Biochemist: The target is an Arm DNA-binding domain-containing protein from Pedobacter: MKKHCKLSILFWLWKAKAAKDGKAPIYARLTIDNENVEMSTGRKVLPEFWDNNSKTVKEKGVEGKKTNSHLRDMTVDSERLYTVLQSRYDQIDPGLLKMLYKNPFDQKLKLQWKKKFYPR

The starting antibody Fv, numbered sequentially along its heavy (HC) and light (LC) chains, is: VH: EVQLVESGGGLVRPGRSLRLSCTVSGFIFDLSAMSWVRQAPGKGLEWISFISSEAYGYTKEYAASVKGRFTISRDDSKNIAYLQMNSLKTEDTAVYYCTRGSLGFGASTRNLHFFVWGQGTTVTVSS VL: DIQMTQSPSSLSASVGDRVTITCRTSQDVYMFLAWYQQKPGKAPKLLIFDADELQTGVPSRFSGSGSGTVFTLTISSLQPEDFAAYYCQQSDDYPLTFGQGTRLEIK

The two are predicted to dock like this:
Amino acid sequence: MKKHCKLSILFWLWKAKAAKDGKAPIYARLTIDNENVEMSTGRKVLPEFWDNNSKTVKEKGVEGKKTNSHLRDMTVDSERLYTVLQSRYDQIDPGLLKMLYKNPFDQKLKLQWKKKFYPR
Amino acid sequence: EVQLVESGGGLVRPGRSLRLSCTVSGFIFDLSAMSWVRQAPGKGLEWISFISSEAYGYTKEYAASVKGRFTISRDDSKNIAYLQMNSLKTEDTAVYYCTRGSLGFGASTRNLHFFVWGQGTTVTVSS
Amino acid sequence: DIQMTQSPSSLSASVGDRVTITCRTSQDVYMFLAWYQQKPGKAPKLLIFDADELQTGVPSRFSGSGSGTVFTLTISSLQPEDFAAYYCQQSDDYPLTFGQGTRLEIK
Repeated sequence: MKKHCKLSILFWLWKAKAAKDGKAPIYARLTIDNENVEMSTGRKVLPEFWDNNSKTVKEKGVEGKKTNSHLRDMTVDSERLYTVLQSRYDQIDPGLLKMLYKNPFDQKLKLQWKKKFYPR
Repeated sequence: EVQLVESGGGLVRPGRSLRLSCTVSGFIFDLSAMSWVRQAPGKGLEWISFISSEAYGYTKEYAASVKGRFTISRDDSKNIAYLQMNSLKTEDTAVYYCTRGSLGFGASTRNLHFFVWGQGTTVTVSS
Repeated sequence: DIQMTQSPSSLSASVGDRVTITCRTSQDVYMFLAWYQQKPGKAPKLLIFDADELQTGVPSRFSGSGSGTVFTLTISSLQPEDFAAYYCQQSDDYPLTFGQGTRLEIK
């Protein structure tokens, strides 16, 4: 028996991409077996309300609570999708997971996964 | 290649029913949420229905304009999504597109971008 | 329902021009906004998702920006094949809604 590649999801604030209202976008990093990809969460927050220790938004109001709920939903969705993919494929990388979660028609990511694990 | 092919459109009288089908190839259908979007002649786009995957409980949503009259469903073994349209009205005259979006979870529509569209099937409701 | 208002409703421009189309939403939709191109008699085609992410295979002259309630689609150097209708669409809440469309005509 082997315990294989765990899915890890880490949220981080991309301060350099802050909009003119001062809010910076929150990104998710998906990691499987020392490989990673990043994807947008669609949420932005002022840096002063980002708790870098917990990787969550400080919940001072409804907006922070809604954002943290969204981040939890992304984690659950990603973990559920990964579990389903593990039942179908021997080899899964984070690119395949991002593709199916965010943009299922990203032919670059699909071809990269196929060439990596199912060469002809 | 990803392909979505709608069928089942036609000319019908008001009050009658039609069933549209969307046959999907080239991607993992049973992990996908499916939607129907329509476009009346000379008009813009209107989202009308959504169904999630089995993993998310086959949850369904409807636009108010069709709720109670239309039913979305899917057959994952055949890679087909359906739209059952009952009590059709002249206002339902449109091209009907099936679309595939990203996975969503919970009650949220987030990441429901319509990445691929079929060519559409025309429904004309006229006396 | 989240109302989506595009401006302008139509415009004419020349090949090589920079074109900007604006979408305003009646409430904050965060980054959950997409842009579509539709040519006559064809299905819509996704250009931009998550407000500023370019879909694979879409030319780099297309870009999106904005967040919250005001979003823009920019074509940096208009090409003859860019004659089409353009639609924004929010995916923050049900019902999913589209803008009324912008018709772009090439002079």

Structural biologist: Every structure and binding effect here is predicted, and none is measured.

Biochemist: The first trial combines HC aspartate 30 to leucine, HC leucine 103 to phenylalanine and LC tyrosine 30 to glycine. On the target, the old residues respectively form a salt bridge with Arg88, touch Leu81, and hydrogen-bond to Arg43 and Glu63.

Structural biologist: The set is computed to be unfavorable, so the start remains the parent. HC Phe103 still touches target Leu81, but the salt bridge and both hydrogen bonds disappear, which may explain the decline.

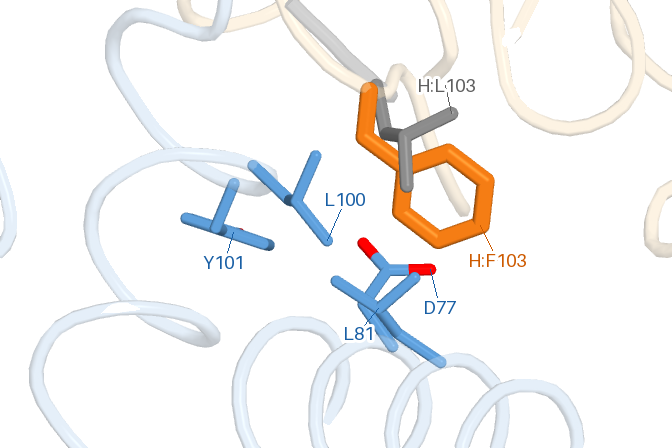
HC leucine 103 to phenylalanine near target Asp77, Leu81, Leu100 and Tyr101, with the old side chain gray, the new orange and the target blue. In every panel, a dashed line is a polar contact in that particular model; the discussion ignores those that don't recur across predictions.

Biochemist: What about HC leucine 103 to phenylalanine with HC alanine 55 to leucine? That CDR-H2 alanine only grazes target Arg80.

Structural biologist: Superior by the score, this becomes the parent. HC Leu55 reaches target Val84, and HC Phe103 lies against target Asp77 and Tyr101. The larger nonpolar side chains probably bury more surface, outweighing some hydrogen bonds lost elsewhere.

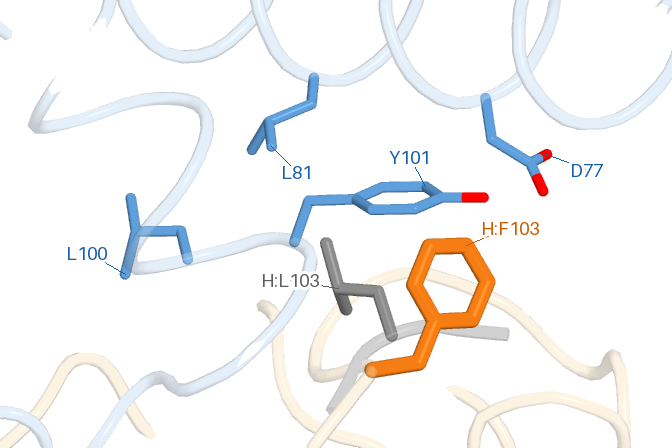
HC leucine 103 to phenylalanine among target Asp77, Leu81, Leu100 and Tyr101.

Biochemist: In CDR-H1, take HC aspartate 30 to glycine and leucine 31 to tyrosine. The aspartate pairs with target Arg88, while the leucine contacts target Val84 and Arg88.

Structural biologist: The pair is far inferior by the score, and no reliable bound arrangement emerges. Glycine cannot make the salt bridge and tyrosine may be too bulky, but neither explanation is testable from this model.

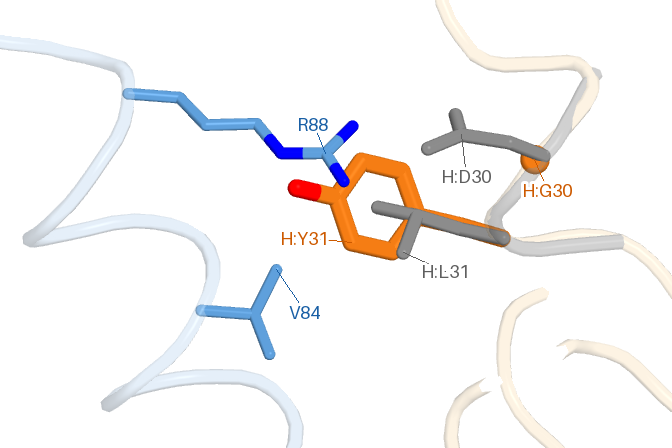
HC leucine 31 to tyrosine and aspartate 30 to glycine, overlaid on the parent's pose beside target Val84 and Arg88.

Biochemist: In CDR-H3, HC Ser102 touches target Lys102, and HC Phe103 touches target Asp77 and Tyr101. How do serine 102 to valine and phenylalanine 103 to lysine fare?

Structural biologist: They are computed to be strongly unfavorable, and the antibody's placement is uncertain. Burying a charge among mostly nonpolar neighbors could be costly, though the valine may contribute.

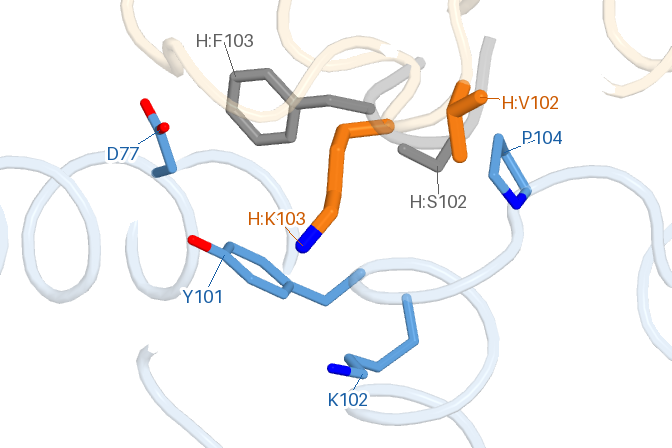
HC phenylalanine 103 to lysine and serine 102 to valine, with target Asp77, Tyr101, Lys102 and Pro104.

Biochemist: Consider HC serine 52 to arginine, serine 102 to alanine and alanine 107 to leucine. Only Ser102 has a consistent target contact, with Lys102.

Structural biologist: This combination is computed to be favorable and is carried forward. HC Ala102 touches target Lys102 and Pro104. HC Leu107 settles against target Asp73, Val76 and Asp77, with a backbone hydrogen bond to Asp77. HC Arg52 makes no lasting contact, so the gain plausibly comes from the CDR-H3 packing.

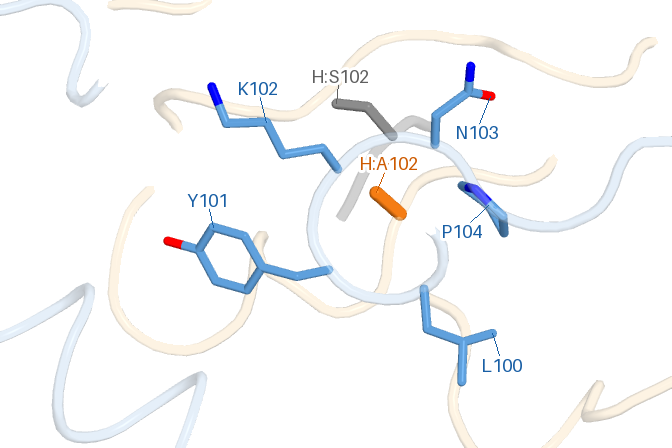
HC serine 102 to alanine alongside target Leu100 through Pro104.

Biochemist: Now HC leucine 107 to histidine, at that same patch, with LC methionine 31 to threonine, which rests on target Gly42.

Structural biologist: The variant is inferior by the score, so the parent stays. LC Thr31 hydrogen-bonds to the backbone of target Gly42, but HC His107 loses steady contact. The missing leucine packing is a likely cost.

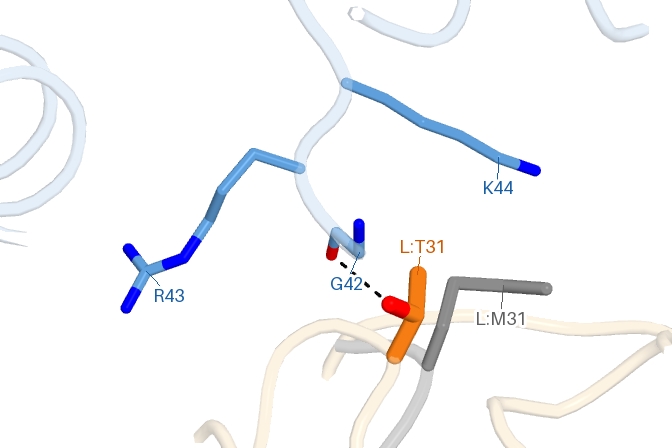
LC methionine 31 to threonine beside target Gly42, Arg43 and Lys44.

Biochemist: And HC phenylalanine 103 to leucine with LC tyrosine 30 to leucine? In the parent, the phenylalanine touches target Leu81 and bonds backbone to backbone with target Leu100. The tyrosine lies against target Arg43 and hydrogen-bonds to Glu63.

Structural biologist: Together they are computed to be unfavorable. Both leucines still touch the target, but those hydrogen bonds vanish and HC Leu107 loses its packing. The aromatic rings may help seat the neighboring loops.

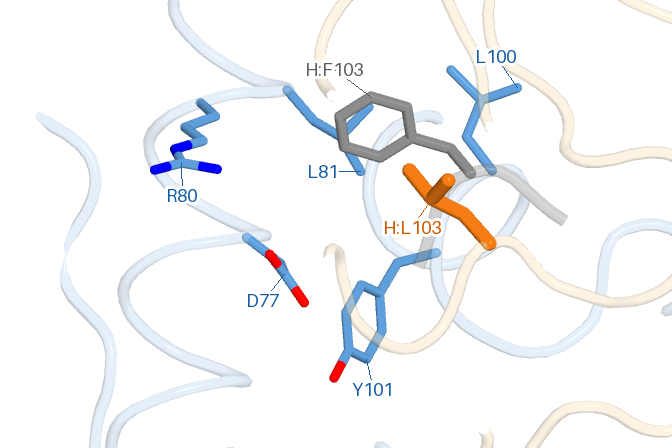
HC phenylalanine 103 to leucine amid target Asp77, Arg80, Leu81, Leu100 and Tyr101.

Biochemist: Next come HC arginine 100 to glycine, glycine 101 to serine and histidine 113 to tyrosine. The first two brush target Phe105 and Pro104 respectively, and the histidine has no stable contact.

Structural biologist: The result is superior by the score and replaces the parent. The new residues make little or no contact, so direct interactions don't explain it. Elsewhere, HC Phe103 gains target Pro104 and LC Glu53 pairs with target Lys102, while HC Asn111 loses a hydrogen bond to target Tyr101. The loop may have shifted.

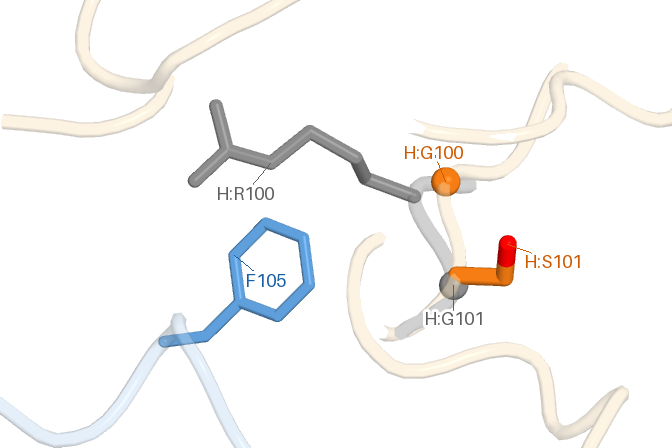
HC arginine 100 to glycine and glycine 101 to serine near target Phe105.

Biochemist: What of HC tyrosine 56 to leucine, HC leucine 107 to proline and LC glutamine 55 to alanine? The old HC residues both hydrogen-bond to target Asp77 and cover Arg80, Asp73 and Val76 between them. The glutamine bonds to target Asn103.

Structural biologist: The trio is inferior by the score. All three positions lose their hydrogen bonds and keep faint contact at most. Proline lacks a backbone NH, which may matter beside target Asp77.

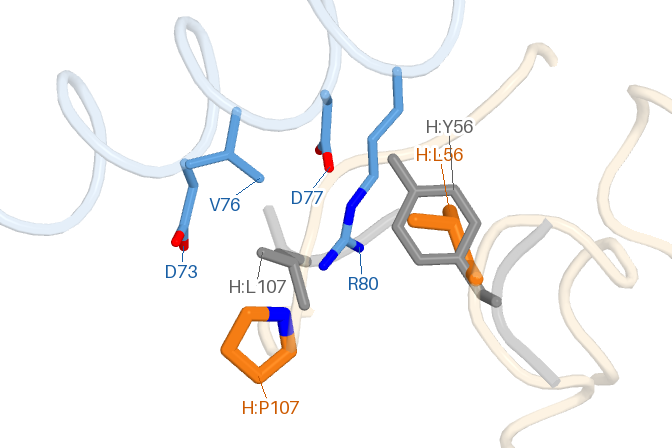
HC leucine 107 to proline and tyrosine 56 to leucine, with target Asp73, Val76, Asp77 and Arg80.

Biochemist: Take HC leucine 55 to glutamine, HC glycine 104 to arginine and LC tyrosine 30 to phenylalanine. On the target, the leucine touches Arg80 and Val84, the glycine bonds to Tyr101's backbone, and the tyrosine bonds to Glu63.

Structural biologist: That is computed to be markedly unfavorable. All three still contact the target, but LC Phe30 lacks the hydroxyl for target Glu63, and HC Phe103 and Leu107 lose packing. Arginine may distort a turn suited to glycine, though the contacts don't fully explain so large a drop.

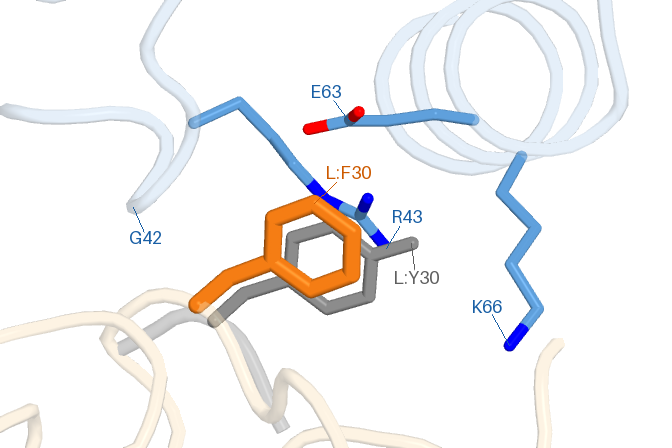
LC tyrosine 30 to phenylalanine near target Gly42, Arg43, Glu63 and Lys66.

Biochemist: Suppose three HC positions revert: leucine 55 to alanine, serine 101 to glycine and phenylalanine 103 to leucine. Leu55 covers target Arg80 and Val84, Ser101 skims target Pro104 and Phe105, and Phe103 touches target Leu81, Leu100 and Pro104.

Structural biologist: By the score, the reversion is inferior. HC Ala55 no longer reaches target Val84. HC Leu103 keeps its neighbors but loses the backbone bond to target Leu100. The smaller side chains probably fill these sites less well.

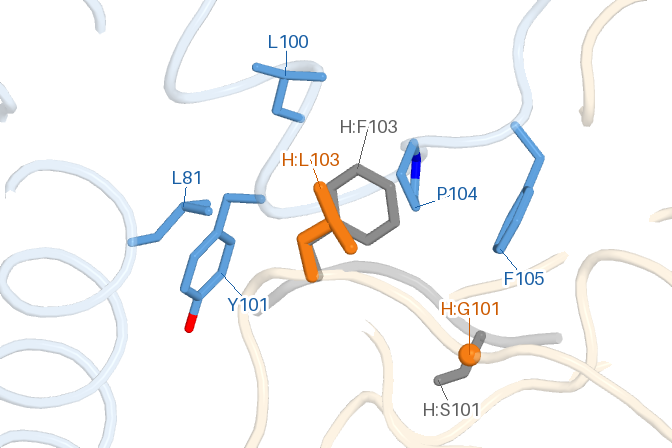
HC phenylalanine 103 to leucine and serine 101 to glycine, with target Leu81, Leu100, Tyr101, Pro104 and Phe105.

Biochemist: How about HC phenylalanine 27 to tryptophan, HC tyrosine 56 to glycine and LC tyrosine 30 to lysine? The phenylalanine touches target Phe105, and the tyrosines bond to target Asp77 and Glu63 respectively.

Structural biologist: These substitutions are computed to be unfavorable. HC Trp27 adds target Pro104, but HC Gly56 loses contact. LC Lys30 sits near target Arg43 instead of pairing with Glu63, so repulsion may compound the lost hydrogen bonds.

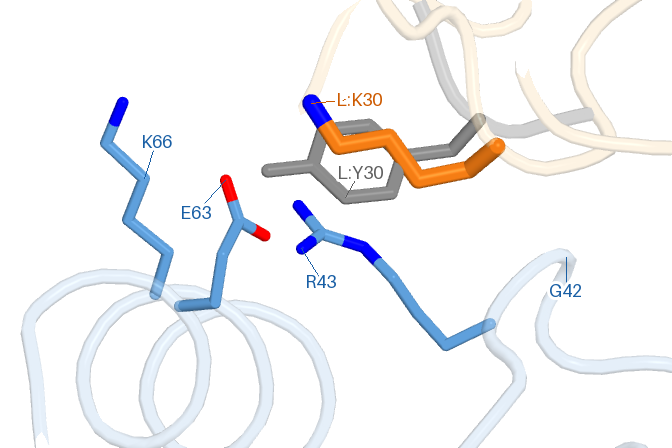
LC tyrosine 30 to lysine among target Gly42, Arg43, Glu63 and Lys66.

Biochemist: Then there are HC tyrosine 56 to tryptophan, HC phenylalanine 115 to aspartate and LC framework phenylalanine 49 to valine. The tyrosine engages target Asp77 and Arg80. Both phenylalanines touch target Asn103, and HC Phe115 also meets target Phe105.

Structural biologist: This design is inferior by the score. HC Trp56 keeps both neighbors without the hydrogen bond, and both other positions lose target Asn103. Aspartate is also probably a poor partner for target Phe105.

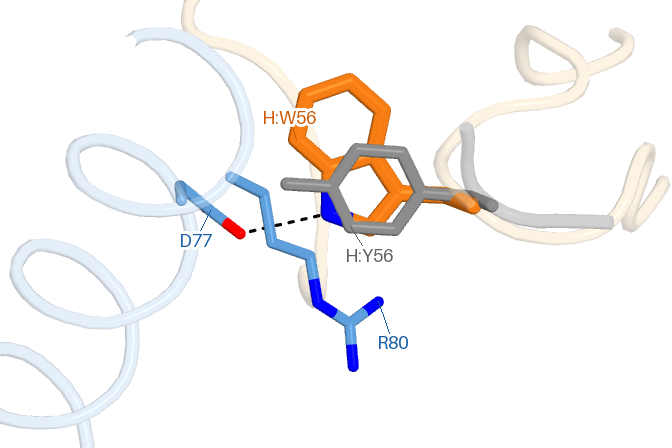
HC tyrosine 56 to tryptophan beside target Asp77 and Arg80.

Biochemist: And HC phenylalanine 27 to glutamate, LC phenylalanine 32 to asparagine and LC glutamate 53 to tyrosine? On the target, the first touches Phe105, the second spans Gly42, Arg43 and His70, and the third pairs with Lys102.

Structural biologist: The combination is computed to be unfavorable. HC Glu27 finds a salt bridge with target Lys110, but both LC positions lose steady contact. The new ion pair apparently cannot replace the old one plus the aromatic packing.

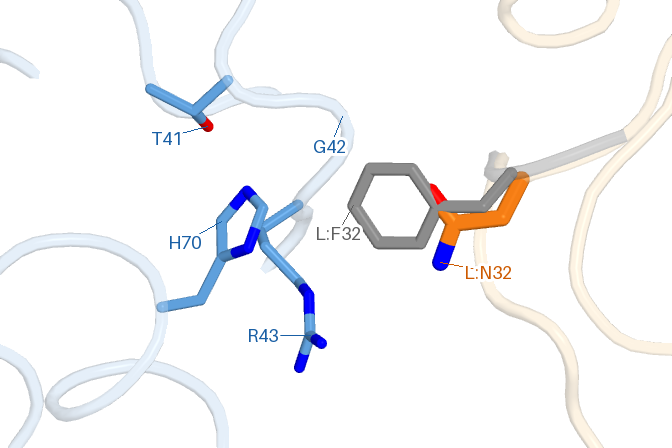
LC phenylalanine 32 to asparagine near target Thr41, Gly42, Arg43 and His70.

Biochemist: Which design is best overall?

Structural biologist: The parent from the eighth trial, far superior to the start by the score and with a confidently predicted interface. It carries HC Arg52, Leu55, Gly100, Ser101, Ala102, Phe103, Leu107 and Tyr113, with the LC unchanged: VH: EVQLVESGGGLVRPGRSLRLSCTVSGFIFDLSAMSWVRQAPGKGLEWISFIRSELYGYTKEYAASVKGRFTISRDDSKNIAYLQMNSLKTEDTAVYYCTGSAFGFGLSTRNLYFFVWGQGTTVTVSS VL: DIQMTQSPSSLSASVGDRVTITCRTSQDVYMFLAWYQQKPGKAPKLLIFDADELQTGVPSRFSGSGSGTVFTLTISSLQPEDFAAYYCQQSDDYPLTFGQGTRLEIK

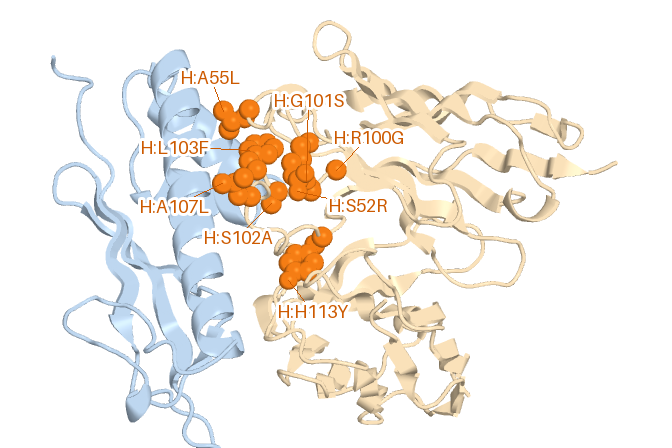
The final complex, with the target pale blue, the binder pale orange and side chains differing from the start as orange spheres.

Biochemist: What does this target want from a binder?

Structural biologist: The predictions favor nonpolar packing along its helices: HC Phe103 against target Leu81, Leu100 and Pro104, HC Leu107 against target Val76, and HC Leu31 and Leu55 against target Val84. HC Ala102 and Gly104 are best kept small. Aromatics suit HC 27 and 115, by target Phe105, and LC 32, by target His70.

They also favor specific polar partners: tyrosines at HC 56 and LC 30 for target Asp77 and Glu63, HC Asp30 for target Arg88, and LC Asp50 and Glu53 for target Lys102. They disfavor removing those tyrosine hydroxyls, shrinking the nonpolar anchors, or putting charges at HC 103, 104 or 115. Since substitutions always come in groups, each individual preference remains an inference.